# Designing a binder for an exposed strand and its neighbouring helices

The most distinctive residue at this site is an aspartate on a strand, held between two isoleucines: a negative charge with a greasy neighbour on each side. The target is a monooxygenase from Aquimarina muelleri, and the sequence shown may be only one domain of it. The binder is a minibinder of 80 residues.

Target sequence: MVMKEEKAIINLNFQSKLSIKELYVLIENRKKELIQTEGLISLFCHSNEITNTVGGIYIFQNTQSAEQYLKGFLIKGVGLRYGIIPKTLKIDISSLNYTLQCNNFI

Starting design: QKKKKGKGEEEEEEEEEERARVEWFIEVSKNQLPSGDLLVLKLAAKEQRKLLKKMKEFAKEISKLIKELDKAIKKQEKLQ

Predicted structure:
Amino acid sequence: MVMKEEKAIINLNFQSKLSIKELYVLIENRKKELIQTEGLISLFCHSNEITNTVGGIYIFQNTQSAEQYLKGFLIKGVGLRYGIIPKTLKIDISSLNYTLQCNNFI
Amino acid sequence: QKKKKGKGEEEEEEEEEERARVEWFIEVSKNQLPSGDLLVLKLAAKEQRKLLKKMKEFAKEISKLIKELDKAIKKQEKLQ
Repeated sequence: MVMKEEKAIINLNFQSKLSIKELYVLIENRKKELIQTEGLISLFCHSNEITNTVGGIYIFQNTQSAEQYLKGFLIKGVGLRYGIIPKTLKIDISSLNYTLQCNNFI
Repeated sequence: QKKKKGKGEEEEEEEEEERARVEWFIEVSKNQLPSGDLLVLKLAAKEQRKLLKKMKEFAKEISKLIKELDKAIKKQEKLQ
């Protein structure tokens, strides 16, 4: 029986005082820092121009790494620098329990 | 005799930024109360307790100084 370490998913959704274009400039400027984030496997940045919402889906190696990132995001000023309007911030944390990988595309 | 932005202005900007970060975090924490994720609520509570602990230590230092000042005031009043 093979035991896999469970990965964690953070899904962030928010509205910002900044435009979507400005937010992606900030994210690009943080690229080196994000690549060095402990336990971060993938980041999928998303936006919806109709609802004027933006966010990210983060895949972390484990819950501890995800919590450490949220600590930085919430307390160390990342969220504030992104201009996040506090009442709009939605944070969802889940376990990644199952992955179906479709290998038909190479 | 105009002076360029100096060290005093940088310290004031850092204090304003720190206050803004704390105020932002408090507001975010409040908005999680109705339906926030359990891990988010636990993290927010833990970090707010850390902030409260630091404020209590500072308050303790001020309380000690107040007691010393009160004692000194009484001593000076007796000399008059």

The aspartate is D92, and its neighbours are I91 and I93. Around them lie a helical patch (E67, L70, K71, L74, I75, K76) and a turn running through G77, G79, L80, I84, P86, K87 and L89. The site is therefore largely greasy, with lysines at its rim and two acids, E67 and D92.

The starting binder meets it with two helices and the loop between them. On helix 1, W24 lies against L74, G79, L80, I84 and P86, while its side chain hydrogen-bonds to the backbone of I84. F25 covers L74 and I75, and V28 covers P86 and L89. In the loop, D37 sits near D92. On helix 2, V40 touches I91 and I93, and L43 touches L70 and K71.

The structures are computed models, and each verdict on binding is a prediction drawn from them, not a measurement. Each candidate below is built on the best design so far, which at the outset is the starting design.

Candidate 1. The substitutions are D37N, in the loop, and K56P, in a loop far from the target. Binding of the binder after D37N and K56P is predicted to be far better than that of the best design so far. D37 places its negative charge close to D92, though its side chain also hydrogen-bonds to the backbone of I93. N37 keeps that bond and adds one to D92 itself. Relief of the charge repulsion is a likely reason, although K56P, which has no target contact before or after, is not tested separately. Both substitutions are carried forward.

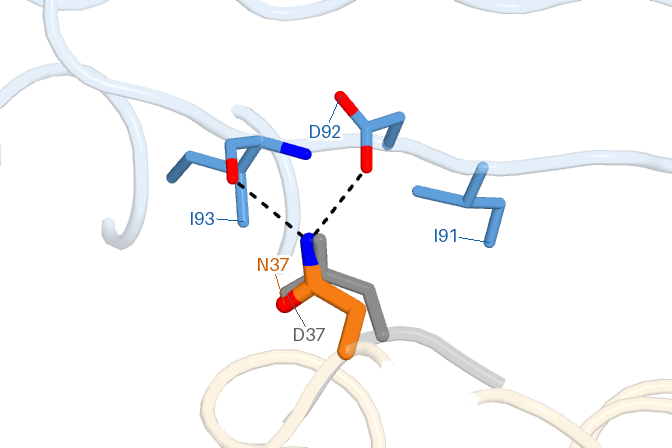
Close-up of D37N with target residues I91, D92 and I93; the old side chain is gray, the new one orange and the target's residues blue. Throughout, dashed lines are the polar contacts of just the one model drawn; the text counts only contacts that most of the models share.

Candidate 2. The substitutions are E9P, early in helix 1, and Q32N, near that helix's end. The complex between the target and the E9P, Q32N variant is predicted to bind less tightly than the best design so far. Q32 hydrogen-bonds through its side chain to the backbone of L89 and rests against I91; N32 keeps the bond but loses I91. Position 9 touches nothing in either version. The contacts explain little here, and a proline within a helix, often disruptive, is another suspect. Neither substitution is kept.

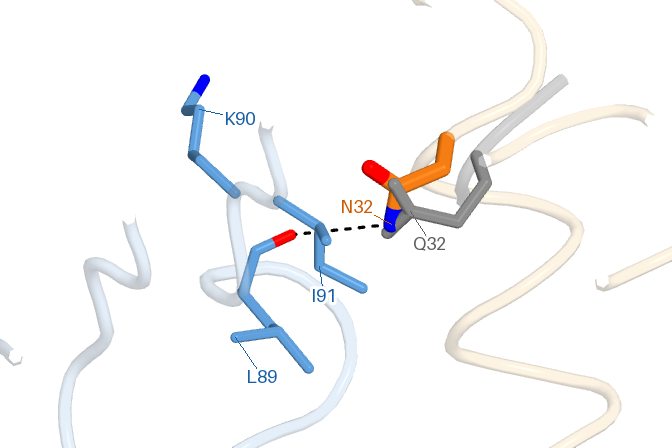
Close-up of Q32N with target residues L89, K90 and I91.

Candidate 3. The substitutions are N31R on helix 1, N37L in the loop and L39M at the start of helix 2. The trio was evaluated for its effect on binding to the target, and the predicted call is unfavorable. R31 still touches K87 and gains a side-chain bond to its backbone, M39 reaches E67 as well as I93, and E47 forms a salt bridge with K71. Against these gains, L37 gives up both hydrogen bonds of N37 and merely lies against D92. A greasy side chain beside a charged one is a plausible cause, though three changes arrive together. The best design so far stays as it was.

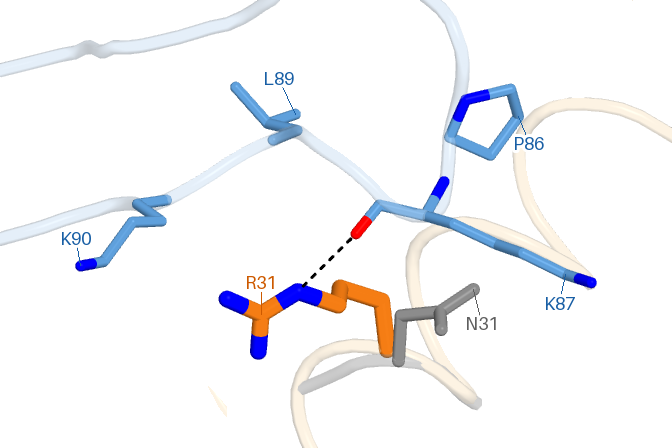
Close-up of N31R with target residues P86, K87, L89 and K90.

Candidate 4. The substitutions are Q32N, seen before, and L51I, on a part of helix 2 that makes no steady target contact. Q32N with L51I vs. the best design so far: weaker, by prediction. This time N32 only grazes L89 and I91, and the hydrogen bond to the L89 backbone is gone. Loss of that polar link probably contributes, but L51I cannot be ruled out as a factor. Both are set aside.

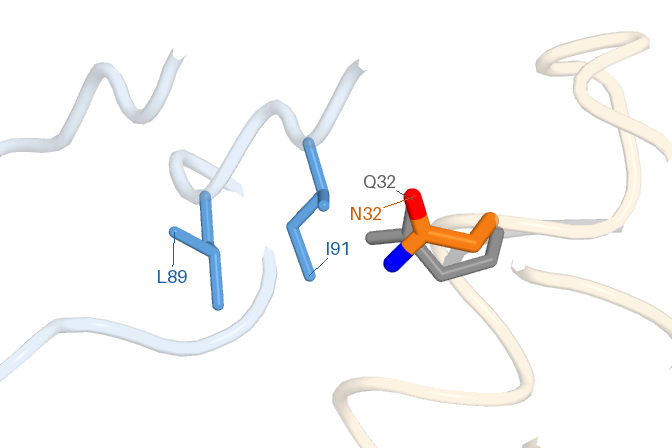
Close-up of Q32N with target residues L89 and I91.

Candidate 5. The substitutions are R21D and W24L, both on helix 1. Binding of the binder after R21D and W24L is predicted to be far worse than that of the best design so far. R21 lies along K76, G77 and L80, whereas D21 only skims that area. W24 spans L74, G79, L80, I84, P86 and L89 and bonds to the I84 backbone; L24 keeps only G79, L80 and P86. The smaller, wholly nonpolar leucine cannot replace both roles, which may account for much of the drop, but the two changes are not separated. Neither goes forward.

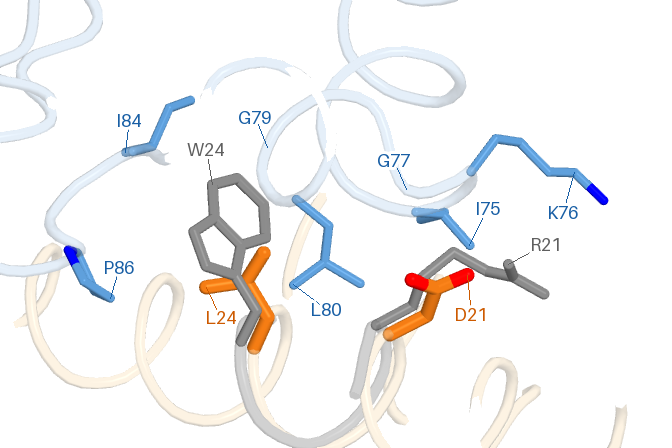
Close-up of W24L and R21D with target residues I75, K76, G77, G79, L80, I84 and P86.

Candidate 6. The substitutions are A20K on helix 1, with V40Y and L43R on helix 2. The complex between the target and this triple variant is predicted to bind far less tightly than the best design so far. K20 grazes L80 just as A20 does. Y40 keeps I91 and adds L74, and R43 exchanges the greasy contacts of L43 with L70 and K71 for a salt bridge to E67. N37 also loses its bond to D92. One inference is that a charged side chain serves poorly where leucine covered L70, but no single change can be blamed. The best design so far is unchanged.

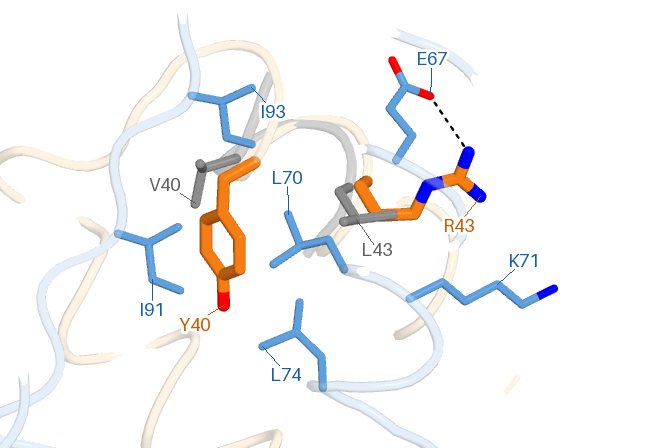
Close-up of V40Y and L43R with target residues E67, L70, K71, L74, I91 and I93.

Candidate 7. The substitutions are A20F on helix 1 and N37K in the loop. The pair was evaluated for its effect on binding to the target, and the predicted call is strongly unfavorable. Before the change, A20 grazes L80 and N37 bonds to D92 and to the I93 backbone. Afterwards the model offers no trustworthy placement of either new side chain against the target, so new contacts cannot be read. Opposite charge would seem to suit K37 beside D92, yet the prediction gives no support for it in this pairing. Both are dropped.

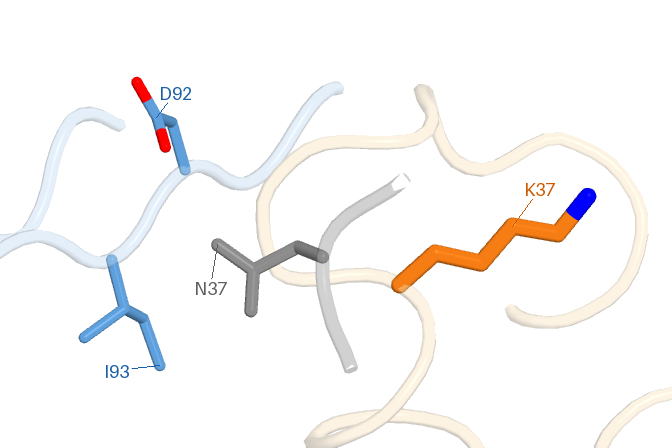
Close-up of N37K with target residues D92 and I93.

Candidate 8. The substitutions are A20S and F25H on helix 1 and K50R on helix 2. This trio vs. the best design so far: far weaker, by prediction. F25 covers L74 and I75; H25 bonds to the backbone of both but covers only I75. S20 loses the slight touch on L80, and R50 grazes I75 where K50 sat near the like-charged K71. Elsewhere, R21 loses K76 and G77, and W24 loses L74. Swapping a greasy ring for a more polar one on a greasy patch is a reasonable suspect, not an isolated cause. Nothing is carried forward.

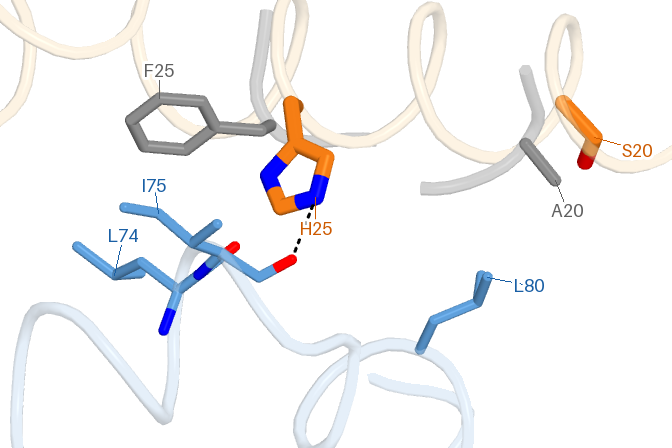
Close-up of F25H and A20S with target residues L74, I75 and L80.

Candidate 9. The substitutions are W24L and Q32I, both on helix 1. Binding of the binder after W24L and Q32I is predicted to be far worse than that of the best design so far. L24 again holds only G79, L80 and P86, without the bond to the I84 backbone. I32 has no steady contact, so the bond to the L89 backbone and the touch on I91 vanish too. Two polar links are lost together, and nonpolar leucine and isoleucine have no means to restore them. The best design so far remains in place.

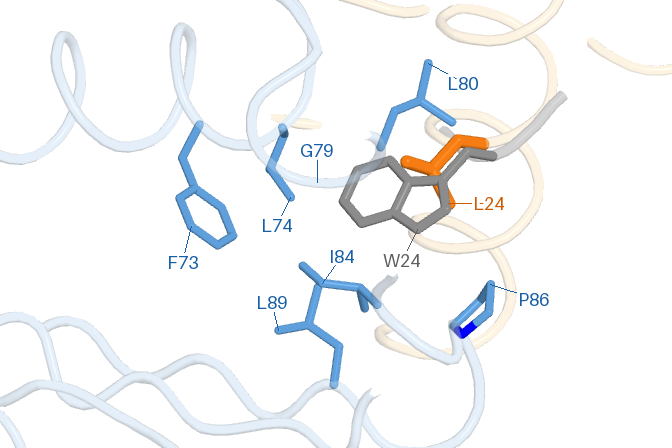
Close-up of W24L with target residues F73, L74, G79, L80, I84, P86 and L89.

Candidate 10. The substitutions are W24L and N31F on helix 1 and E47W on helix 2. The complex between the target and this variant is predicted to bind less tightly than the best design so far. F31 adds P86 to the K87 contact, and W47 spreads over L70, K71, L74 and I75, where E47 met only K71 and I75. L24 shows the same losses as before, and L43 shifts from L70 and K71 to E67. It seems that new aromatic surface elsewhere does not make up for the missing tryptophan, though the three effects stay entangled. None is retained.

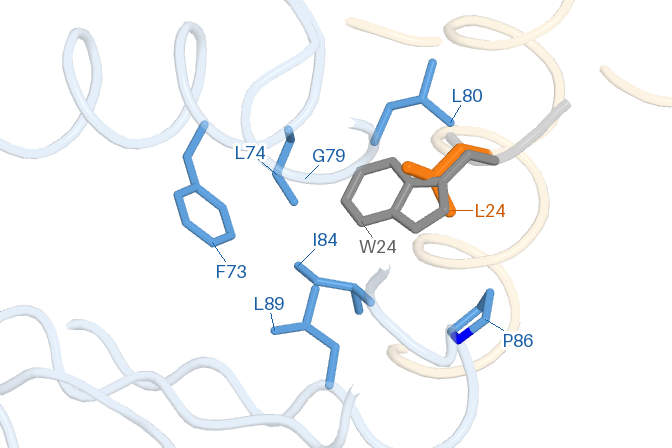
Close-up of W24L with target residues F73, L74, G79, L80, I84, P86 and L89.

Candidate 11. The substitutions are V28R on helix 1 and L39V on helix 2. The pair was evaluated for its effect on binding to the target, and the predicted call is strongly unfavorable. V28 lies against P86 and L89, and L39 against I93. The model cannot place either replacement with confidence, so the new contacts are unknown. A large positive charge is an unlikely match for the greasy P86 and L89, which may be part of the reason. The design carried forward does not change.

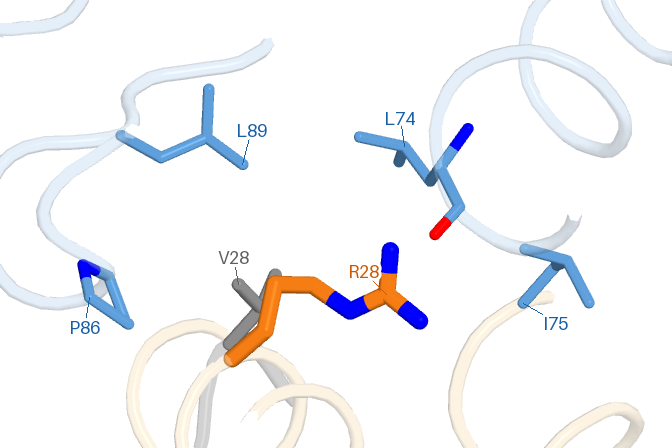
Close-up of V28R with target residues L74, I75, P86 and L89.

Candidate 12. The substitutions are R21N on helix 1, P34N in the loop and A44F on helix 2. This trio vs. the best design so far: stronger, by prediction. R21 lies along K76, G77 and L80; N21 instead forms side-chain hydrogen bonds to the backbone of L74 and I75. A44 touches nothing, while F44 covers L74 and I91. Position 34 has no steady contact either way. W24 loses L89 and Q32 loses I91, so the gain is not free. Added aromatic surface over greasy residues is a likely contributor, but the credit remains shared. All three substitutions are carried forward.

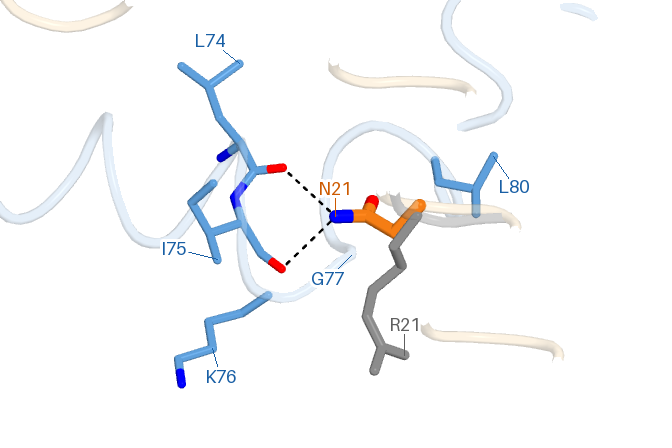
Close-up of R21N with target residues L74, I75, K76, G77 and L80.

Candidate 13. The substitutions are Q32N on helix 1, with V40A and L43F on helix 2. Binding of the binder after these changes is predicted to be worse than that of the best design so far. N32 keeps the bond to the L89 backbone. A40 holds I93 but loses I91, while F43 widens the L70 contact to include E67 and K71. Meanwhile N21 loses both its hydrogen bonds and F44 loses L74. The smaller alanine leaves less greasy surface for the strand, a possible part of the cause. All three are discarded.

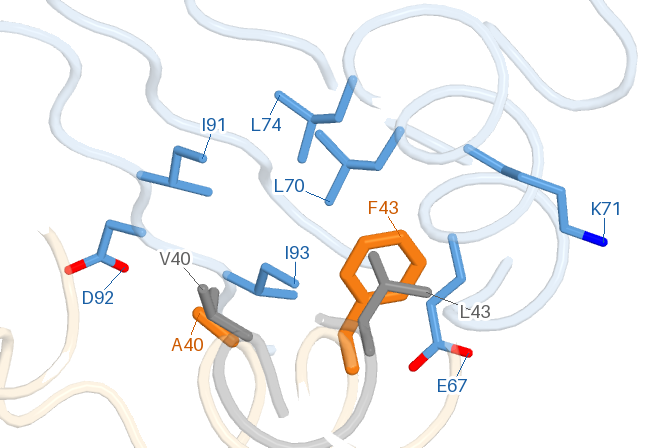
Close-up of L43F and V40A with target residues E67, L70, K71, L74, I91, D92 and I93.

Candidate 14. The substitutions are W24F and Q32N on helix 1 and V40A on helix 2. The complex between the target and this variant is predicted to bind less tightly than the best design so far. F24 touches the same five residues as W24 but lacks the hydrogen bond to the I84 backbone. N32 bonds to the backbone of both L89 and I91, yet A40 again loses I91, and N21 loses its bond to L74. Phenylalanine has no polar group on its ring, so the lost link may matter, without being singled out. The best design so far stands.

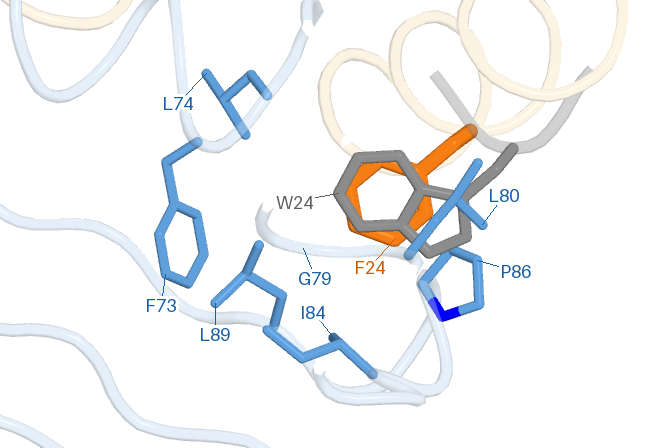
Close-up of W24F with target residues F73, L74, G79, L80, I84, P86 and L89.

Candidate 15. The substitutions are V28M and N31I on helix 1 and V40R on helix 2. The trio was evaluated for its effect on binding to the target, and the predicted call is strongly unfavorable. M28 keeps P86 but loses L89, and I31 trades K87 for P86. R40 leaves I91 and I93 for a salt bridge to E67, and E47 forms another with K71. N21 loses both bonds, and W24 loses L74. The new charge pairs apparently do not repay the lost greasy contact, though the cause cannot be pinned to one position. None is kept.

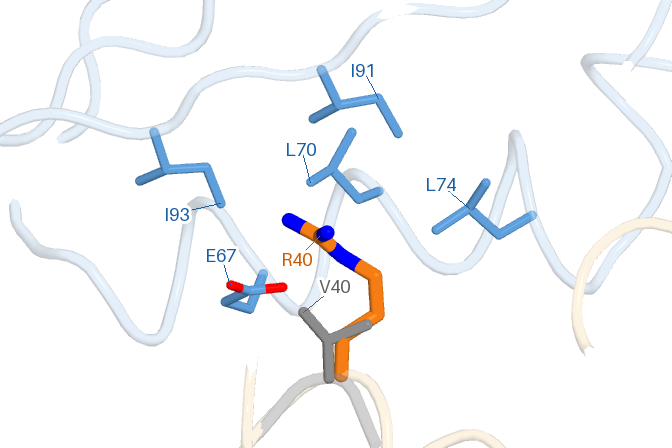
Close-up of V40R, with the old binder laid onto the new pose, and target residues E67, L70, L74, I91 and I93.

Candidate 16. The substitutions are A20E, E27Q and Q32H, all on helix 1. This trio vs. the best design so far: about equivalent, by prediction. E20 still grazes L80, and Q27 still rests on P86. H32 bonds to the backbone of L89 and I91 and lies against both, while W24 regains L89 and V40 touches D92. The contacts do not explain why these additions bring no clear gain; small opposing effects could be hidden among them. The best design so far is kept.

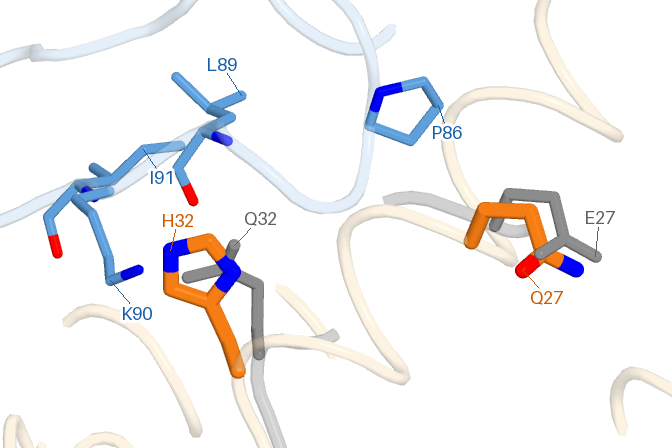
Close-up of Q32H and E27Q with target residues P86, L89, K90 and I91.

With every candidate told, the overall best is the design from candidate 12. It carries D37N, K56P, R21N, P34N and A44F, and its predicted binding is far better than that of the starting design.

Final design: QKKKKGKGEEEEEEEEEERANVEWFIEVSKNQLNSGNLLVLKLFAKEQRKLLKKMPEFAKEISKLIKELDKAIKKQEKLQ

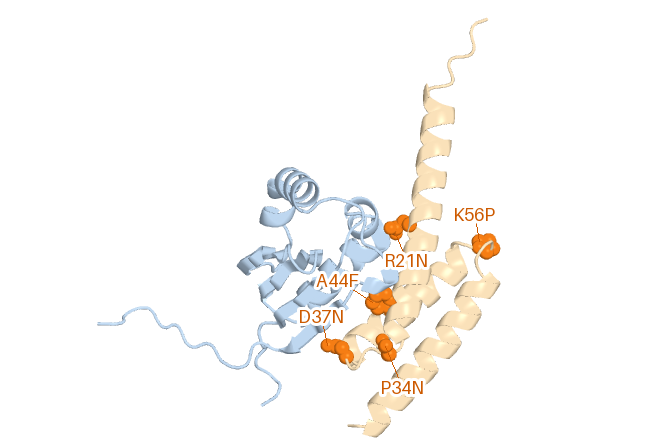
The whole final complex, with the target pale blue, the binder pale orange and the side chains that differ from the start shown as orange spheres.

What does this target want from a binder? The predictions favor a greasy, partly aromatic surface with a few well-placed polar groups. On helix 1, W24 appears central: leucine and phenylalanine both accompany weaker predictions, always alongside other changes. F25 and V28 are best left greasy, since histidine at 25 and arginine or methionine at 28 appear only in much weaker candidates. Position 21 favors asparagine over arginine or aspartate, with the same caution about shared credit. At position 32, glutamine is a sound choice and histidine looks tolerable, while asparagine and isoleucine appear only in weaker combinations.

In the loop, position 37 faces D92 and favors a neutral polar side chain. Asparagine fits, whereas aspartate brings repulsion, and neither leucine nor lysine fares well in its combination. On helix 2, positions 40 and 43 favor valine and leucine, and phenylalanine at 44 adds useful cover over L74 and I91.

The main thing to avoid is giving up greasy contact for charge. Salt bridges to E67 or K71 form in several weaker candidates and never rescue the prediction. Nor does a longer list of contacts guarantee a gain. Because every candidate combines substitutions, these preferences are leads to test one at a time.